The target is a YlbF family regulator, possibly a single domain of it: MLYTEEIFECIEGAEHINMMLKHSSAYHEYRDSYIEIEQNKEVQQLKRDFLKIKIQYEEVQRFGRYHPDYTKIMMETRKRKKAYDMHPLVVLFKQKETQLQQLLDEIITIVAHAISNEAKVERGNPFFVDHVCSSGCGCS

The starting binder is an antibody Fv, with heavy (HC) and light (LC) variable domains: VH: EVKLEESGGGLVQPGGSMKLSCAASGFTFSEVFMDWVRQSPEKGLEWVAEILNKKNNYAIHYAESVKGRFTVSRDDSKSSVYLQMNSLRAEDTGIYYCSGGLLAYWGQGTLVTVSA VL: QVVLTQSPGIMSASPGEKVTITCSASSSVTRMYWFQQKPGTSPKLWIYSTSALVSGVPARFRGSGSGTSYSLTISRMEAEDAATYYCQQKSRGIVTFGGGTKLEIK

Co-folded model of the target and the binder:
Amino acid sequence: MLYTEEIFECIEGAEHINMMLKHSSAYHEYRDSYIEIEQNKEVQQLKRDFLKIKIQYEEVQRFGRYHPDYTKIMMETRKRKKAYDMHPLVVLFKQKETQLQQLLDEIITIVAHAISNEAKVERGNPFFVDHVCSSGCGCS
Amino acid sequence: EVKLEESGGGLVQPGGSMKLSCAASGFTFSEVFMDWVRQSPEKGLEWVAEILNKKNNYAIHYAESVKGRFTVSRDDSKSSVYLQMNSLRAEDTGIYYCSGGLLAYWGQGTLVTVSA
Amino acid sequence: QVVLTQSPGIMSASPGEKVTITCSASSSVTRMYWFQQKPGTSPKLWIYSTSALVSGVPARFRGSGSGTSYSLTISRMEAEDAATYYCQQKSRGIVTFGGGTKLEIK
């Protein structure tokens, strides 16, 4: 890897964005909701119950419908997953996780568009020739 | 059954020091965040300090009113949390509660009186 | 830090009456917690994460709100509901409480 001044500046820029993200309200709301789940006895019990059946679920998937307990384990897995997913703290966490993911996606999109625009300006550069499919550049 | 029991309260002169203890049982102490909260007629409920678990590097937060004077600590092997209070003032008077699990569990409290 | 202002400071309600206690935050918070305290006892977590009732809390209690405005509602006051109620928030590791609302039975 060539260590040019431009490469070091890009790395420092990415580290700076990460620091700004960790100070954002989106990050703190995500972090706080995660901590609340971690500290809640009821949610932790629901999580343990789901993880126990998940082991049996993975065994059922290997055998498929011929497993003696196929229907029972599939239905119990769905029941326990729903019980966990519908807990108010888990609902809140998924909302904050989605909010943070949307912010991250916006940042990635900005970077991708800047790169694509530079590639178009430097048309004829072999390194950027035939950029056909990248996130956010006409392939979706 | 979750139990939290505070001890170490009493009468102390302004500028003095006191150490509170809280013994816990009925839950996995090493995984639970622990807090100190105090109560007085003048100020109502006032959060004092928090100490997180090992997974979160035992991070500590203090209320501004006690920062630099109070030190929270925990001993997971004894299922206990402590509050060292130094340079005590009259406004530190109140009932001190040990609490855990983001204030889901509470002890009965121990009275601290700072009086000249 | 976030200042929580409860209203009213003291109120009375007759049995069966609807009760609403409000909690106003000086800046936006993502969730609110409510505590019930009776004389001579420690506070009890009553409502967590704005609207979730602690196990054993009667269904007549409801928590609601967002941003800077939150409330605790009792649909039909009962004598056992007479207590002091506190709102609480946690933001960036710092916890603050409201001043409390003393709810009395008429």

The site is mostly helical and rich in acidic residues. At the start, the HC meets target Tyr34, Ile35, Glu36, Glu38 and Gln39. The LC meets target His28, Glu29 and Glu36, along with a patch formed by His87, Pro88 and Leu89. Numbering is sequential along each chain.

All structures and binding effects here are computed, and none comes from experiment. Each variant is built on, and compared with, the best design so far, called the template.

What happens with valine in place of HC Phe33 and histidine in place of HC Asn56? Phe33, in CDR-H1, packs against target Ile35 and Gln39 and makes a backbone hydrogen bond to Gln39. Asn56, in CDR-H2, only grazes target Arg31 and Glu38.

Prediction: The pair scores above the starting design and becomes the template. Val33 keeps both interactions with Gln39 but gives up Ile35. His56 lies against target Tyr34 and Ile35 and hydrogen-bonds to Glu38, while LC Thr30 loses its packing on target Glu29. A ring offering both surface and a polar nitrogen plausibly suits this spot, but either mutation could account for the gain.

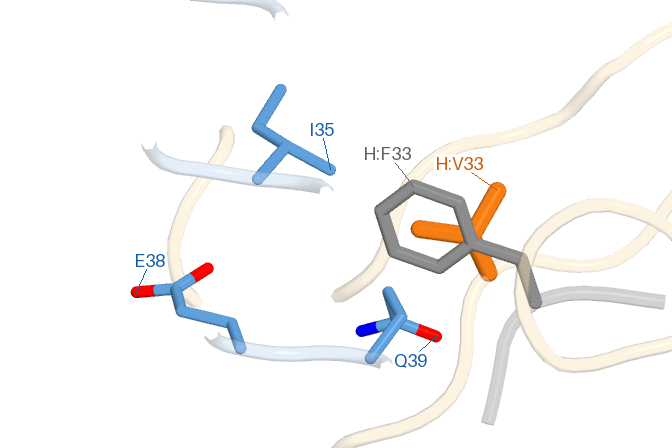
Valine in place of HC Phe33, near target Ile35, Glu38 and Gln39, with the old side chain gray, the new one orange and target residues blue. Each close-up shows one of several predicted models, with close polar atoms joined by dashes; the discussion ignores those that don't recur across predictions.

How does arginine fare in place of HC Val33, which rests on target Gln39 and bonds to it through the backbone?

Prediction: It ranks far lower, and no reliable pose emerges. There are no new contacts to interpret, but a long, charged side chain may be hard to accommodate beside target Ile35 and Gln39.

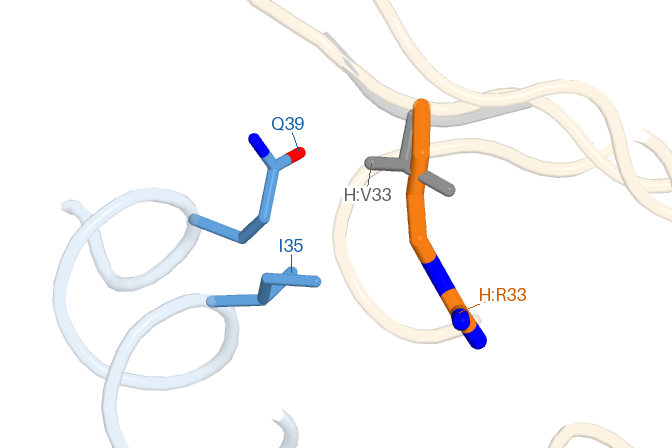
Arginine in place of HC Val33, overlaid on the template's pose near target Ile35 and Gln39.

What about threonine in place of HC His56, whose ring touches target Tyr34 and Ile35 and hydrogen-bonds to Glu38?

Prediction: The modelled interaction gets much weaker. Thr56 merely brushes target Arg31, and neighbouring HC Lys55 loses its hydrogen bond to target Tyr34 and its packing on Glu38. Threonine is short and branches close to the backbone, so it may both fall short of the helix and unsettle the loop.

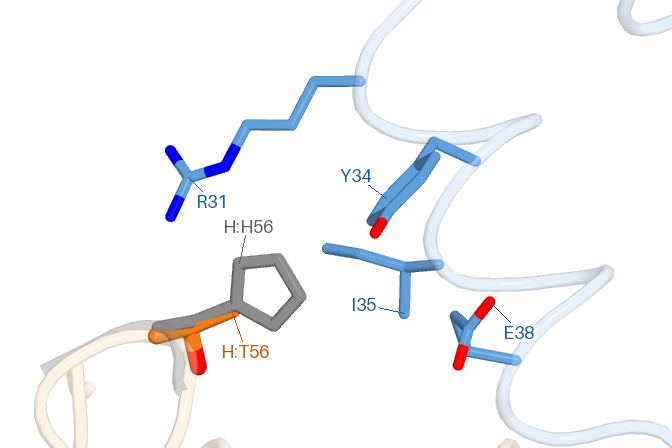
Threonine in place of HC His56, with target Arg31, Tyr34, Ile35 and Glu38.

What comes of leucine in place of HC Glu31, a CDR-H1 residue whose backbone hydrogen-bonds to target Gln39?

Prediction: The variant ranks about level with the template, which is retained. Leu31 makes the same bond. Since that contact uses the main chain, the side chain probably matters little.

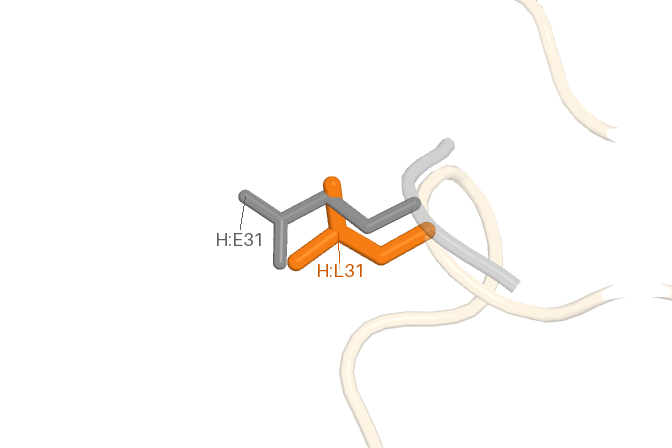
Leucine in place of HC Glu31, with no target residue close enough to be drawn.

What follows from valine in place of HC Leu52 together with proline in place of HC Gly101? Leu52, in CDR-H2, just reaches target Ile35, and Gly101, in CDR-H3, just reaches target Gln39.

Prediction: The pair is predicted to diminish binding. Pro101 packs against Gln39, while Val52 has no stable target contact. The shorter side chain at 52 or proline's constraint on the loop could be responsible.

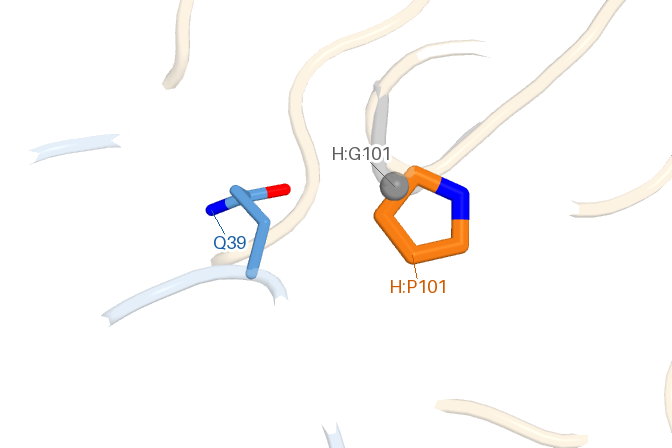
Proline in place of HC Gly101, beside target Gln39.

And a single mutation there, valine in place of HC Gly101, with its faint contact to target Gln39?

Prediction: This scores far below the template. Val101 packs on Gln39, HC Leu52 settles against target Ile35, and LC Lys90 gains packing and a salt bridge with target Asp32. LC Tyr48 loses its hydrogen bond to target His87. These contacts do not readily explain so large a drop, but the loop may need glycine's small size or backbone freedom.

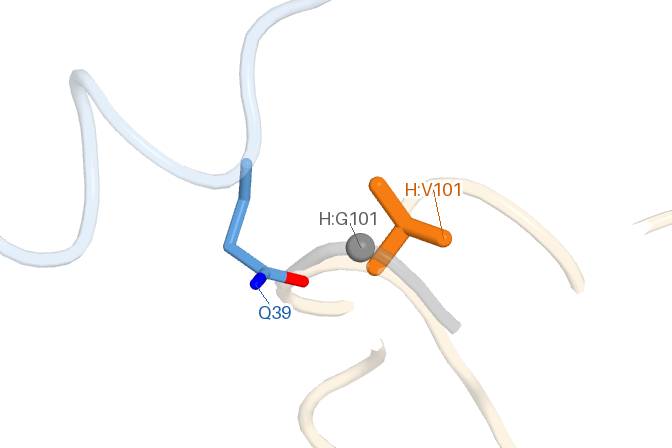
Valine in place of HC Gly101, beside target Gln39.

What is the effect of asparagine in place of HC Val33 and arginine in place of HC Leu102? Val33 sits against target Gln39, and Leu102, in CDR-H3, covers target Ile35, Glu36 and Gln39.

Prediction: The variant ranks far lower and adopts a different pose. Asn33 packs on and hydrogen-bonds to target Glu5, while Arg102 forms salt bridges with target Glu5 and Glu12 and lies on Phe8. Replacing two nonpolar side chains with polar ones may undermine the original fit, though their separate effects are unknown.

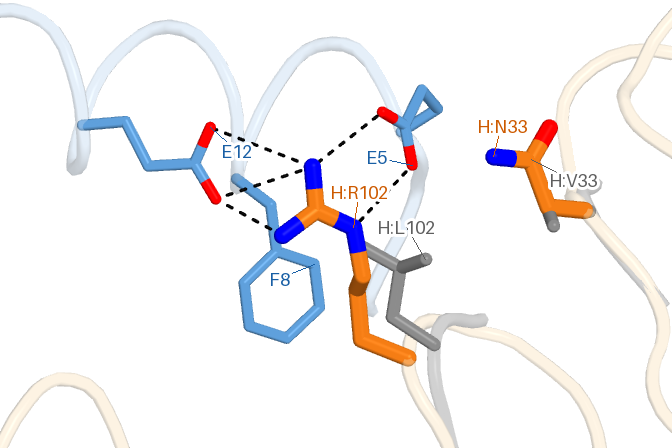
Arginine in place of HC Leu102 and asparagine in place of HC Val33, near target Glu5, Phe8 and Glu12, with the template overlaid on the variant's pose.

How does tryptophan do in place of HC Leu102, which lies across target Ile35, Glu36 and Gln39?

Prediction: It is predicted to boost binding, and the variant becomes the template. Trp102 keeps all three contacts, extends to target Asp32 and hydrogen-bonds to Glu36. LC Arg31 also gains a salt bridge with target Glu29. The indole probably suits this helix because it covers a broad surface while offering an NH to an acidic neighbour.

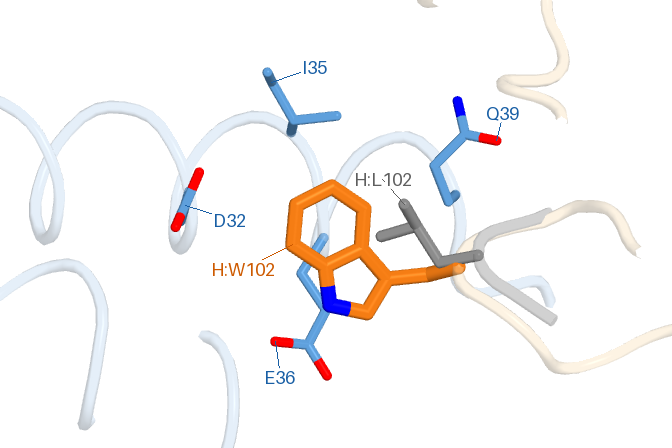
Tryptophan in place of HC Leu102, with target Asp32, Ile35, Glu36 and Gln39.

What does histidine do in place of HC Val33, with its packing and backbone bond at target Gln39?

Prediction: The variant scores far below the template and yields no trustworthy pose. Size alone is an unlikely cause, because the larger phenylalanine fits in the starting design. Taken with the arginine result, this suggests that position 33 prefers a nonpolar side chain.

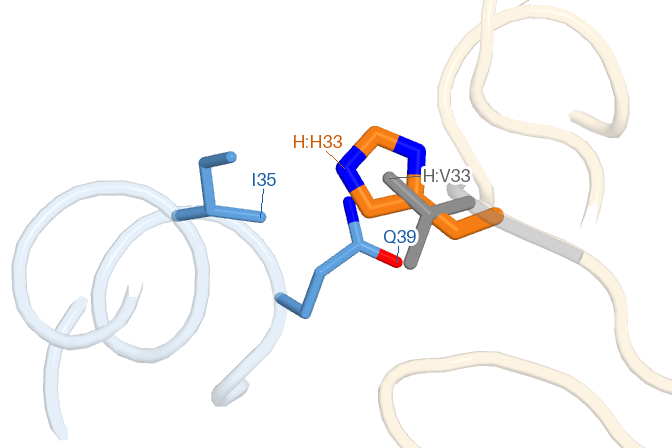
Histidine in place of HC Val33, near target Ile35 and Gln39.

What happens in CDR-L3 with leucine in place of LC Lys90 and histidine in place of LC Arg92? Lys90 lightly touches target Asp32. Arg92 packs on target His28 and hydrogen-bonds to the backbone of His23.

Prediction: The variant ranks much lower, and its placement on the target is uncertain. Losing two positive charges near an acidic surface may be costly, as may losing arginine's reach. Neither mutation can be singled out.

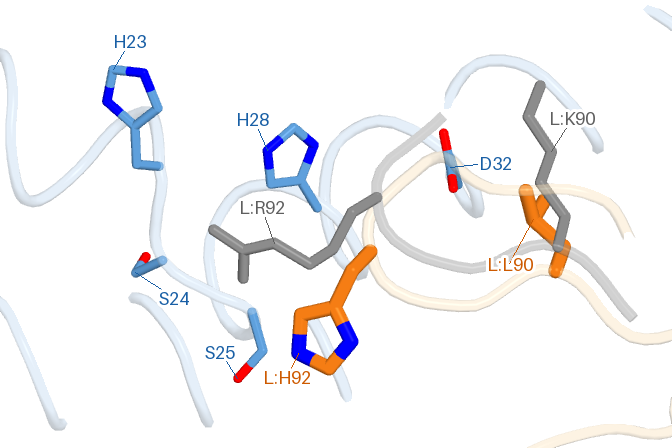
Leucine in place of LC Lys90 and histidine in place of LC Arg92, overlaid on the template's pose near target His23, His28 and Asp32.

What about tryptophan in place of LC Thr30, a CDR-L1 residue that in this template hydrogen-bonds to target Glu29 and touches Lys96?

Prediction: The modelled interaction gets stronger, and this variant is the new template. Trp30 spreads over target Glu29, Asp32, Ser33, Leu92 and Lys96, spanning two helical segments. That coverage apparently outweighs the loss of threonine's hydrogen bond, and of LC Arg31's salt bridge to Glu29 and packing on Leu92.

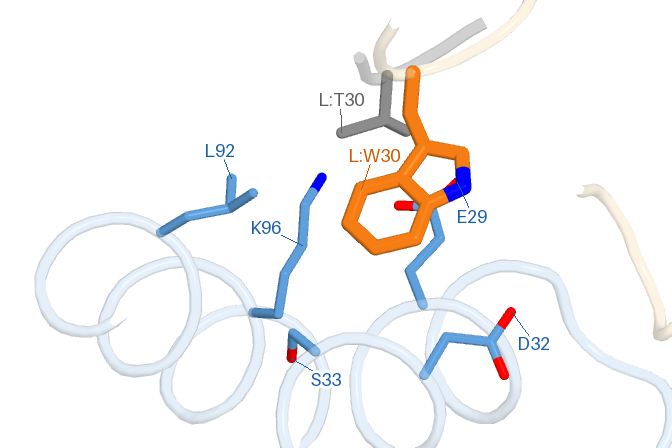
Tryptophan in place of LC Thr30, with target Glu29, Asp32, Ser33, Leu92 and Lys96.

How does arginine fare in place of LC Ser49, which in CDR-L2 skims target Leu89 and Leu92?

Prediction: The variant is predicted to bind more weakly. Arg49 packs on target Pro88, Leu89 and Leu92 and hydrogen-bonds to the Pro88 backbone. LC Arg31 gains a salt bridge with target Asp32, but HC Trp102 loses its hydrogen bond to target Glu36. That loss, or the cost of putting a charge against a nonpolar patch, may outweigh the added contacts.

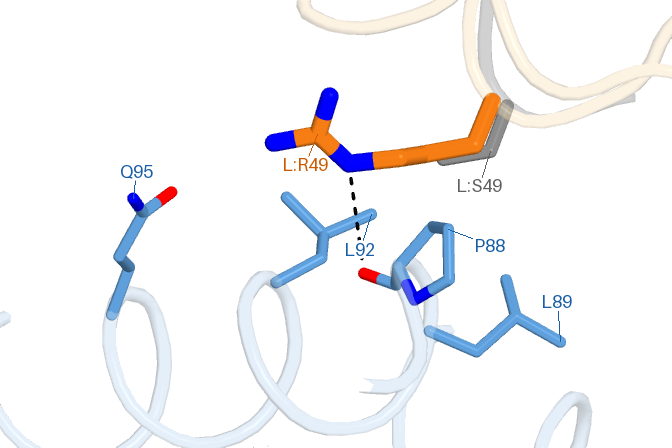
Arginine in place of LC Ser49, with target Pro88, Leu89, Leu92 and Gln95.

What results from glutamate in place of LC Arg31 and lysine in place of LC Tyr48? Arg31 forms a salt bridge with target Glu36. Tyr48, a framework residue, hydrogen-bonds to target His87 and packs against it and Leu89.

Prediction: The pair scores far below the template, with no dependable pose. Glu31 would face a like charge, and Lys48 would replace an aromatic ring with a charge beside a leucine. Either could explain the drop.

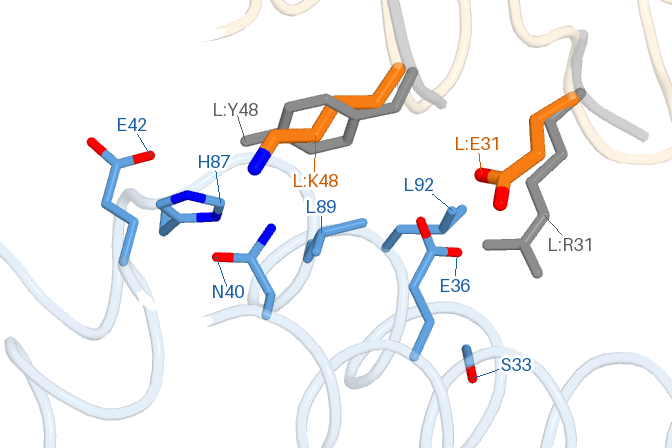
Glutamate in place of LC Arg31 and lysine in place of LC Tyr48, overlaid on the template's pose near target Glu36, His87 and Leu89.

What does the original asparagine do in place of HC His56, which packs on target Tyr34 and Ile35 and hydrogen-bonds to Glu38?

Prediction: Binding is predicted to stay about the same, and the template keeps histidine. Asn56 packs only on Ile35, so the ring's other contacts seem dispensable in this background. Threonine's poor showing may therefore reflect its branched shape or its failure to reach Ile35.

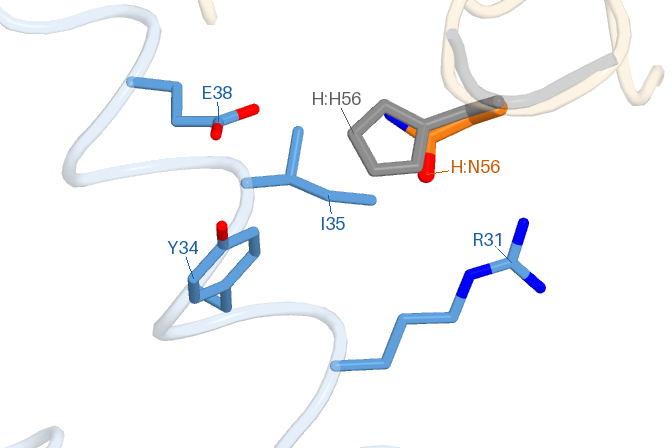
Asparagine in place of HC His56, with target Arg31, Tyr34, Ile35 and Glu38.

The best design carries HC Val33, HC His56, HC Trp102 and LC Trp30. It ranks far higher than the start, and its interface is predicted with confidence: VH: EVKLEESGGGLVQPGGSMKLSCAASGFTFSEVVMDWVRQSPEKGLEWVAEILNKKHNYAIHYAESVKGRFTVSRDDSKSSVYLQMNSLRAEDTGIYYCSGGWLAYWGQGTLVTVSA VL: QVVLTQSPGIMSASPGEKVTITCSASSSVWRMYWFQQKPGTSPKLWIYSTSALVSGVPARFRGSGSGTSYSLTISRMEAEDAATYYCQQKSRGIVTFGGGTKLEIK

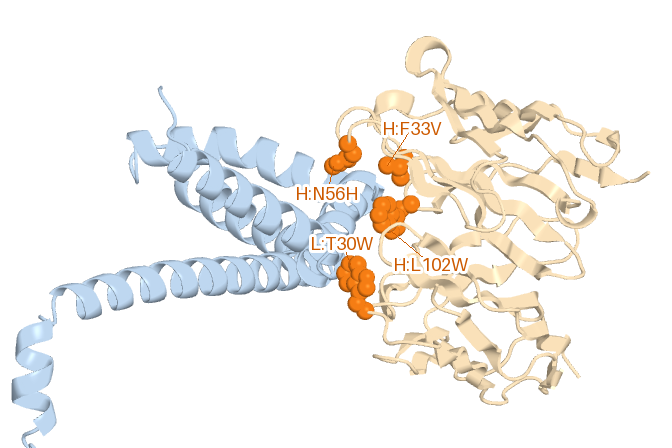
The final complex, with the target pale blue, the binder pale orange and side chains that differ from the start as orange spheres.

What does this target want from a binder?

The predictions favor broad aromatic coverage of its acidic helix. Tryptophan at HC 102 covers target Asp32, Ile35 and Glu36, and tryptophan at LC 30 stretches from target Glu29 to Leu92 and Lys96. Each improves the ranking as a single mutation. HC 33 does best with a nonpolar side chain beside target Gln39, HC 56 with histidine or asparagine against target Ile35, and HC 101 with glycine. HC 31 accepts glutamate or leucine.

The best model also retains salt bridges from HC Lys55 to target Glu38 and from LC Arg31 to target Glu36. LC Tyr33 hydrogen-bonds to Glu36, LC Tyr48 to target His87, and LC Arg92 to the backbone of target His23. These look worth preserving, although none was mutated alone.

The predictions disfavor arginine or histidine at HC 33, threonine at HC 56, valine at HC 101 and arginine at LC 49. The last two add contacts yet rank lower, so a new contact appears to help only when it suits the surface and the surrounding loops.